Engineer: How does an antibody grip a site that mixes nonpolar side chains with charged ones and exposed backbone? The target is an HMA domain-containing protein from the Terrabacteria group.

Target sequence: MRKSFKLDEIDCAVCAGKLEDAIKKLDGVTDAKVNFLTQKLTLEAADETFENVFESVVKLTADIEPDCEIVR

Starting antibody Fv: VH: QVQLVQSGAEVKKPGASVKVSCKASGYTFTWYLIHWVRQAPGQGLEWMGYIKPISGNAKYNEKFKGKATMTSDTSASTAYMELSSLRSDDTAVYYCARPAEEHAPTLGYWGQGTTVTVSS VL: DIVMTQSPSTLSASVGDRVTITCKASQSIDDKLAWYQQKPGKAPKLLISDASTLQSGVPSRFSGSGSGTEFTLTISSLQPDDFATYFCQQAYDDNATFGQGTKLEIK

Predicted structure:
């Protein structure tokens, strides 16, 4: 499953890159992109685990980028 | 091949304004920031800010807020920087530059520079 | 704000010399340091990213090292084409701050 989500918001391109790298390292993530210019997260994970992986991504994002919210 | 081609040299009087253009080719214009960097005669490089081409939002070095206005035209793949209320110490070469990679401010591609001369 | 300080400001050397230029950051920037070469009347050219990663087409006599607050650019055997001004630049945040430059001159 591959879904895109709006980010509200990341204010620096370097920060977007750090978040993308951290998300790619999470268990169950097969691919991730954090696009600074469009403010979008694209997340890929297996269908059966996607919601659990997404919750892990939300927690990680709150830790690394506390001012950034992933919009469902 | 990535190219950034800037508008020609400008000679201005104090109090005037100037708009420098930077036309991009060889890549998707909306995928990368465009940075602006100035170099006064005999001086180093000074980062001025960047424009996000897709949104039109800019980030400025605090020193240049109120002096510089950065815009873009995505249909023309062109970034612009306008300098207002010109003074003699605004005399410099102004470069546009694109990052080598999406998430780093390491500037891999540069325009040829635009010389702006402000004299009375 | 991150301040980048280069030394020396001017360096005189001969063809074949080993040359080292130093860049210091006012705070740790990890390995997020770039080096540029600029010749008179030309735009800067990116040589090195991430302190030590050579850009495509850059001769192997150029190398970079360092992390944290201190970084060096080394030219192992100076060639005539290497006489230029060199700038470091922090890539730790979006404010692409440059050092003041080092002019490398022929002795």

Analyst: It has to suit both kinds of surface. The target's loops present Glu9, Asp11, Cys12, Phe36, Leu37 and Thr38, beside helical Ala13, Val14 and Lys18. H: and L: mark the antibody's heavy and light chains, target residues have no prefix, and numbering is sequential along each chain. All structures and outcomes here are computed predictions, untested by experiment.

Engineer: What does H:H103W do in CDR-H3?

Analyst: Predicted binding is far weaker. H:His103 lies against Ala13, Ala16 and Gly17 and hydrogen-bonds to the backbones of Val14 and Val34. With tryptophan the antibody has no reliable placement, perhaps because the larger ring does not fit.

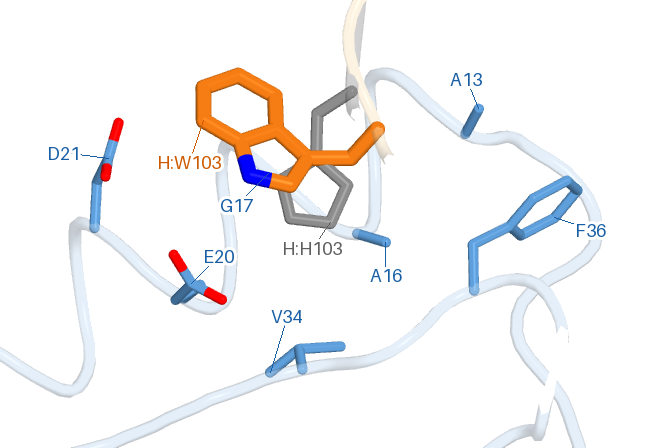
H:H103W near Ala13, Ala16, Gly17 and Val34, with the old side chain gray, the new one orange and target residues blue. Throughout, dashed lines are the polar contacts of just the one model drawn; the description keeps to bonds found in a majority of the models.

Engineer: And H:P53Y, in CDR-H2?

Analyst: A large predicted loss. H:Pro53 only grazes Leu37, and the variant's binding geometry is uncertain. Proline restricts the backbone, so its role may be to shape the loop.

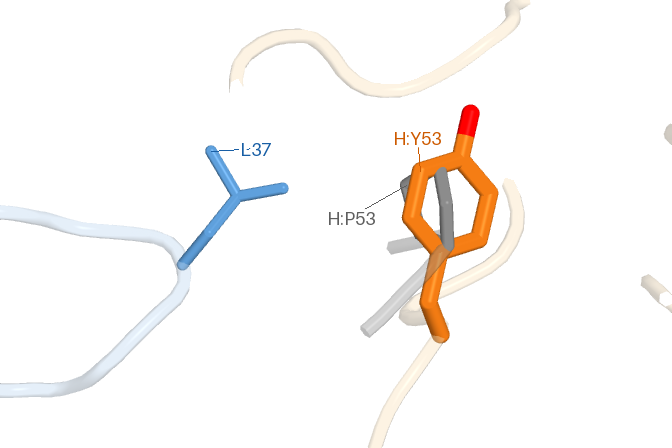
H:P53Y beside Leu37, with the variant laid onto the earlier design's pose.

Engineer: What about H:Y50M together with H:H103L?

Analyst: Predicted affinity falls steeply. The edits replace the histidine and a CDR-H2 tyrosine that brushes Asp11 and Phe36. No dependable pose emerges, and this variant cannot separate the two effects.

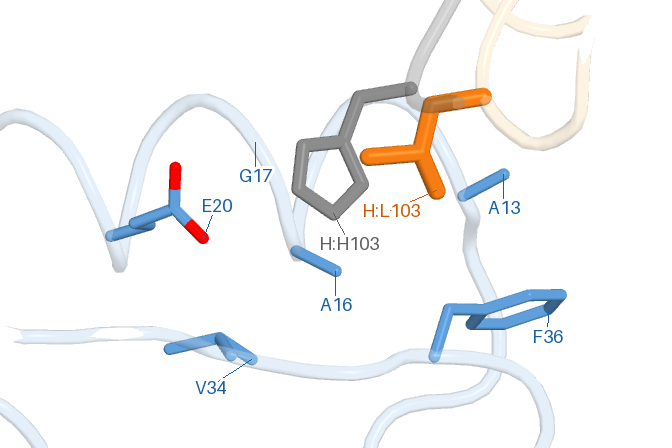
H:H103L among Ala13, Ala16, Gly17 and Val34.

Engineer: How do H:W31D and H:N57K fare together?

Analyst: The modelled interaction gets stronger, and both enter the baseline. Position H:31, in CDR-H1, skims Leu37 before and after, while H:57, in CDR-H2, has no consistent partner in either form. The contacts do not explain the gain, and neither edit can take sole credit.

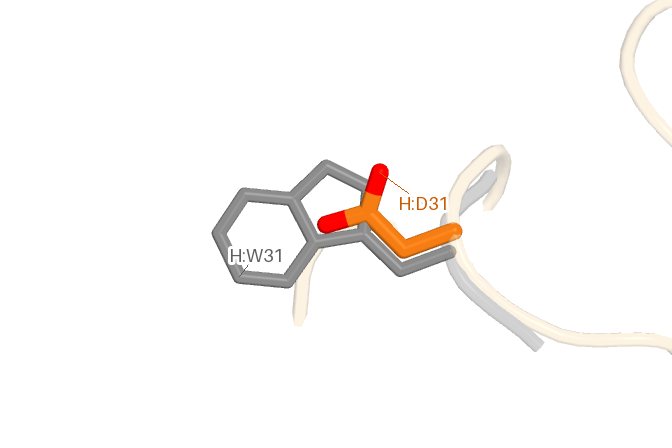
H:W31D, with no target residue close enough to draw.

Engineer: From there, what happens with H:I54R plus H:H103D?

Analyst: The pair is predicted to diminish binding greatly. H:Ile54 rests on Leu37 in the baseline, and H:His103 on Ala13, Ala16 and Gly17, but the variant cannot be placed with confidence. Burying charges against these nonpolar surfaces is plausibly costly.

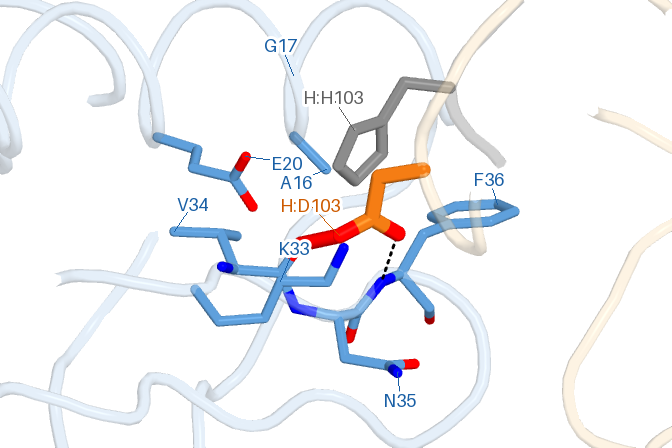
H:H103D near Ala16, Gly17, Glu20 and Val34.

Engineer: What does H:D31V change?

Analyst: Predicted binding is weaker. Valine, like aspartate, hardly reaches Leu37, so the contacts offer no reason. A charged residue may simply suit this peripheral position better.

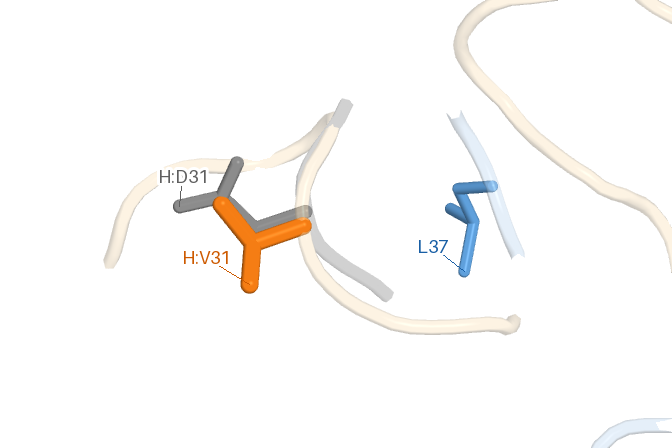
H:D31V beside Leu37.

Engineer: And H:P53L?

Analyst: Predicted affinity falls. Leucine keeps the same marginal contact with Leu37. Since tyrosine also fares poorly here, proline probably contributes through loop shape.

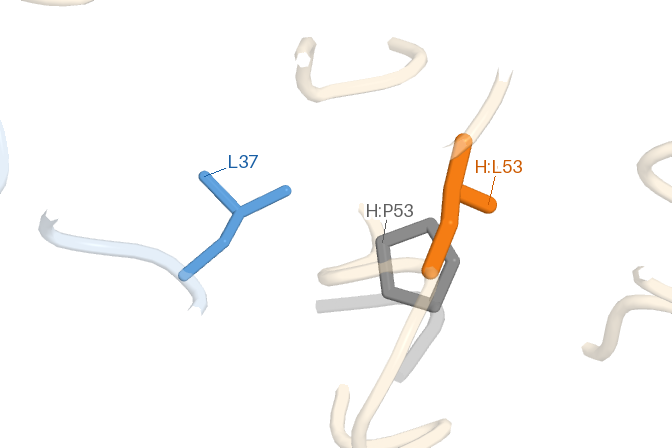
H:P53L beside Leu37.

Engineer: What about the neighbouring edit H:K52I?

Analyst: It is predicted to boost binding and joins the baseline. Lysine contacts Phe36, whereas isoleucine covers both Phe36 and Leu37, and its branched hydrocarbon likely suits that oily patch. Elsewhere, H:Lys59 gains a hydrogen bond to the Asp11 backbone, and H:His103 loses its contact with Ala13.

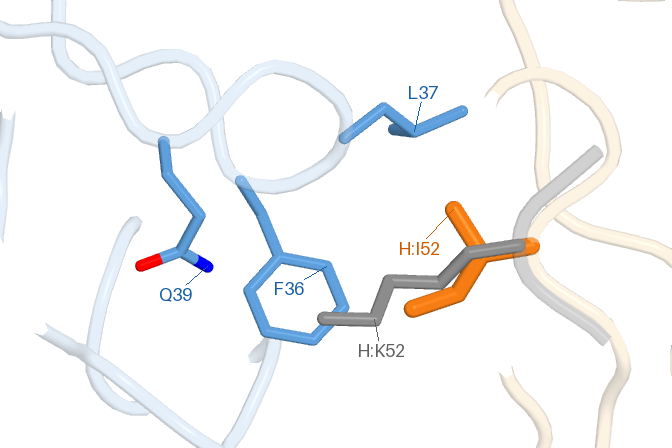
H:K52I with Phe36, Leu37 and Gln39.

Engineer: What does H:H103L do alone?

Analyst: The modelled interaction gets much weaker. Leucine keeps the Ala16 contact and trades Gly17 for Phe36, but the hydrogen bond to the Val34 backbone disappears. Nonpolar packing seems a poor substitute for histidine's compact, polar ring.

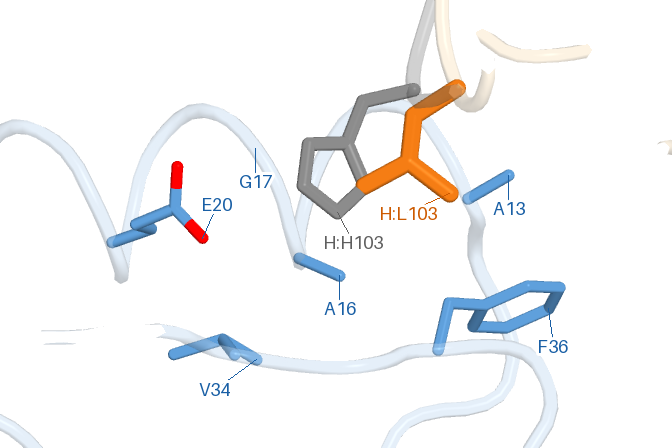
H:H103L with Ala16, Gly17, Val34 and Phe36.

Engineer: In the light chain, how does L:D94N compare?

Analyst: Predicted binding is far weaker. L:Asp94, in CDR-L3, nestles against Cys12 and Ala13 and hydrogen-bonds to the backbone of Ala13 and Val14. Asparagine is similar in size, yet yields no trustworthy pose. Backbone NH groups at the start of a helix often favor a negative partner, which may be why charge matters here.

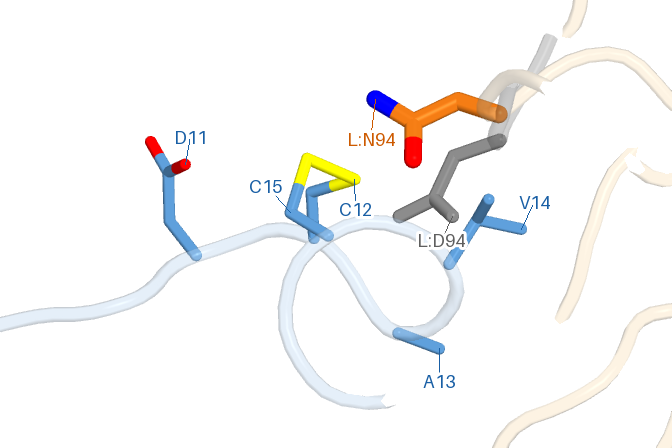
L:D94N near Cys12, Ala13 and Val14.

Engineer: And H:Y50T?

Analyst: Predicted affinity drops sharply. In this baseline H:Tyr50 leans on Phe36, while threonine makes no lasting contact with the target. It is probably too short to span the gap.

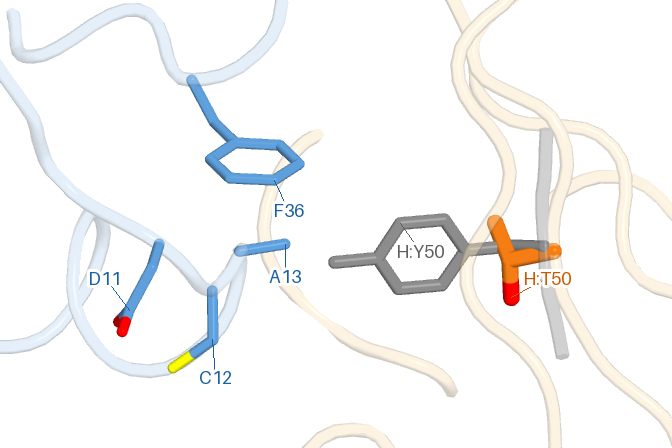
H:Y50T with Asp11, Cys12, Ala13 and Phe36.

Engineer: What comes of combining H:K57N with L:A91I?

Analyst: A large predicted loss. H:Lys57 by now forms a salt bridge with Glu9, which asparagine gives up. Position L:91 only brushes Val14 either way. H:Tyr50 picks up Ala13, but H:His103 loses Ala16, Gly17 and its bond to Val34. The missing charge pair or crowding by isoleucine could each contribute.

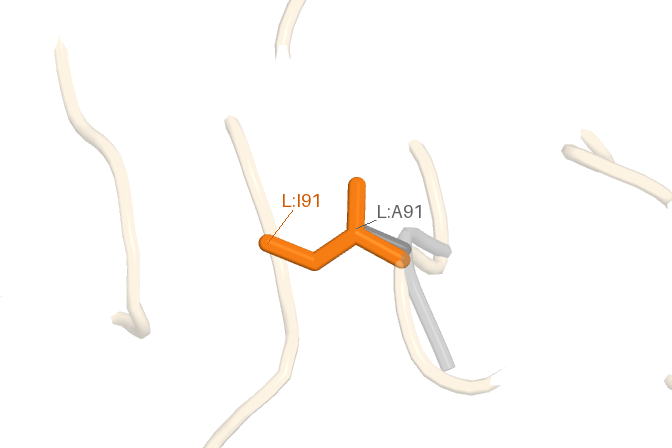
L:A91I, with no target residue near enough to show.

Engineer: How about H:D31E?

Analyst: Predicted binding is about the same, so the baseline keeps aspartate. Both acids just skim Leu37. The bond from H:Lys59 to Asp11 disappears without evident cost.

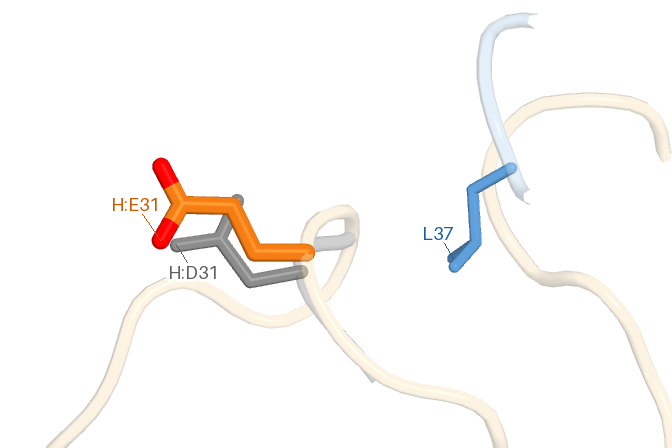
H:D31E beside Leu37.

Engineer: And H:K59R with L:D94I?

Analyst: The modelled interaction weakens greatly. Both original residues hydrogen-bond to the target's backbone, and the variant has no well-defined placement. Isoleucine's side chain cannot accept such bonds, making it a likely cause, though arginine's effect is not isolated.

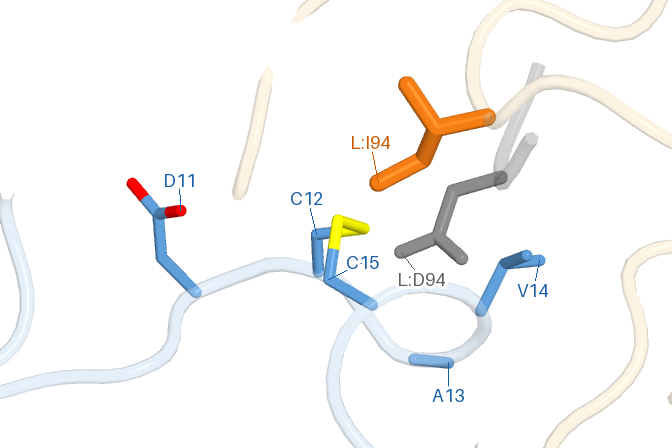
L:D94I near Cys12, Ala13 and Val14.

Engineer: What does an aromatic ring do there, with L:D94F?

Analyst: It is predicted to diminish binding severely, and the pose is again uncertain. Phenylalanine presumably adds bulk while offering the Ala13 and Val14 backbone nothing like aspartate's oxygens.

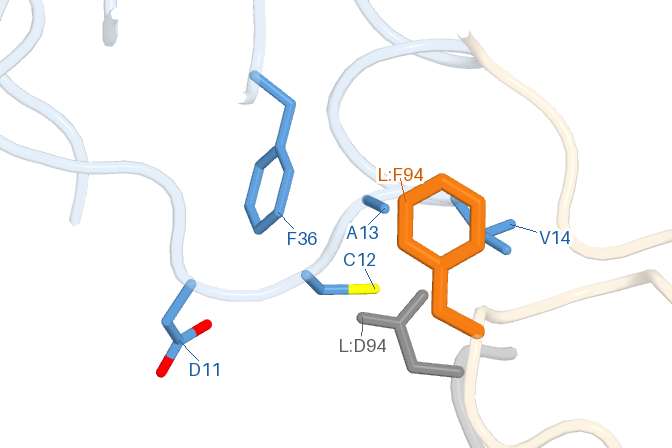
L:D94F near Cys12, Ala13, Val14 and Phe36, with the variant laid onto the earlier design's pose.

Engineer: What about L:Y92K, in the same loop?

Analyst: Predicted affinity is essentially unchanged, and tyrosine stays. The backbone of L:Tyr92 hydrogen-bonds to Lys18, whereas the lysine variant merely grazes Val14. That bond appears dispensable.

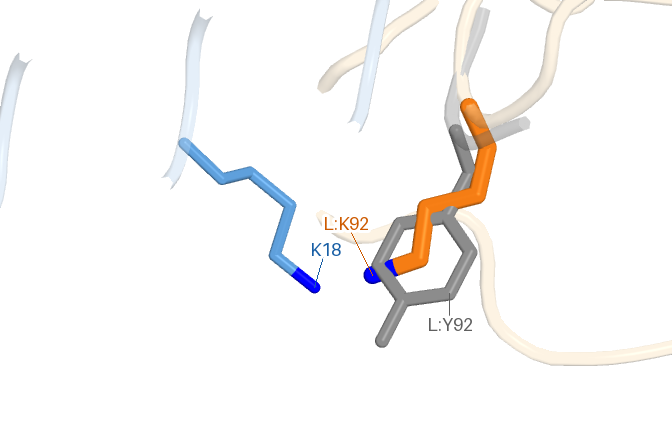
L:Y92K beside the target's Lys18.

Engineer: Back in CDR-H3, what does H:P105V do?

Analyst: Predicted affinity rises, and the edit enters the baseline. Valine sits against Val14 as proline does, but neighbouring H:Ala104 now settles onto Ala13 and Val14. Meanwhile H:His103 lets go of Ala16, Gly17 and Val34. Removing proline may let the loop rearrange, with the new packing outweighing the histidine's lost contacts.

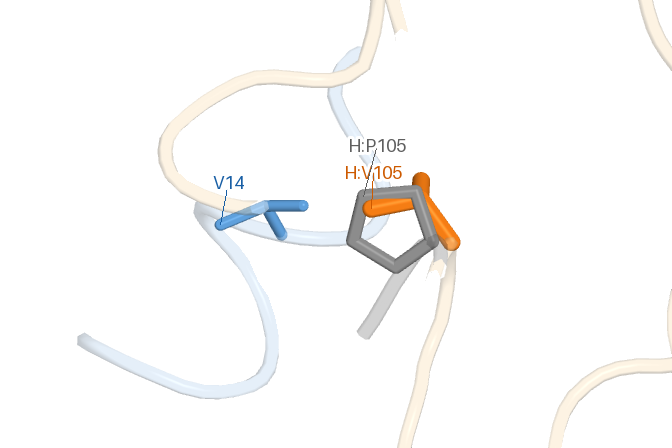
H:P105V beside Val14.

Engineer: And L:D94L?

Analyst: Predicted binding is much weaker, with no convincing pose. Leucine resembles aspartate in branching, but its side chain cannot hydrogen-bond to Ala13 and Val14, which again points to the carboxylate.

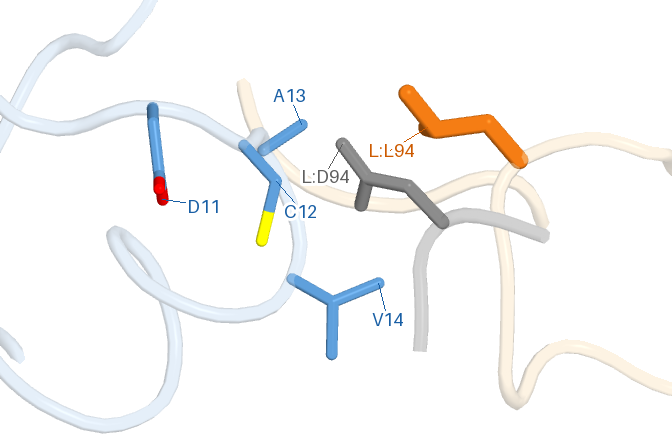
L:D94L near Asp11, Cys12, Ala13 and Val14.

Engineer: Which design ranks highest overall?

Analyst: The one carrying H:W31D, H:K52I, H:N57K and H:P105V. Its predicted binding is far stronger than the starting design's, and its interface is modelled with confidence.

Final sequence: VH: QVQLVQSGAEVKKPGASVKVSCKASGYTFTDYLIHWVRQAPGQGLEWMGYIIPISGKAKYNEKFKGKATMTSDTSASTAYMELSSLRSDDTAVYYCARPAEEHAVTLGYWGQGTTVTVSS VL: DIVMTQSPSTLSASVGDRVTITCKASQSIDDKLAWYQQKPGKAPKLLISDASTLQSGVPSRFSGSGSGTEFTLTISSLQPDDFATYFCQQAYDDNATFGQGTKLEIK

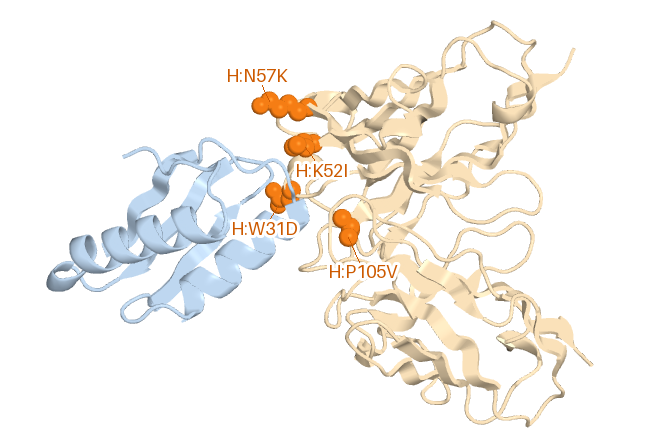
The whole final complex, with the target pale blue, the binder pale orange and side chains that differ from the start as orange spheres.

Engineer: So what does this target want from a binder?

Analyst: The predictions favor nonpolar cover for Phe36 and Leu37, supplied by H:Leu33, H:Ile52, H:Ile54 and the ring of H:Tyr50, with small hydrophobic residues at H:104 and H:105 against the Ala13 and Val14 patch. They strongly favor aspartate at L:94, facing the helix backbone, over asparagine or any nonpolar replacement tried. H:Lys57 pairs with Glu9 and H:Lys59 reaches the Asp11 backbone, though neither contribution is isolated. At the rim, H:31 does well with either acid, and L:92 tolerates lysine.

They argue against shortening H:Tyr50 to threonine or replacing H:Pro53 with a bulky residue. They also favor keeping histidine at H:103, although all the evidence there comes from designs that still have H:Pro105.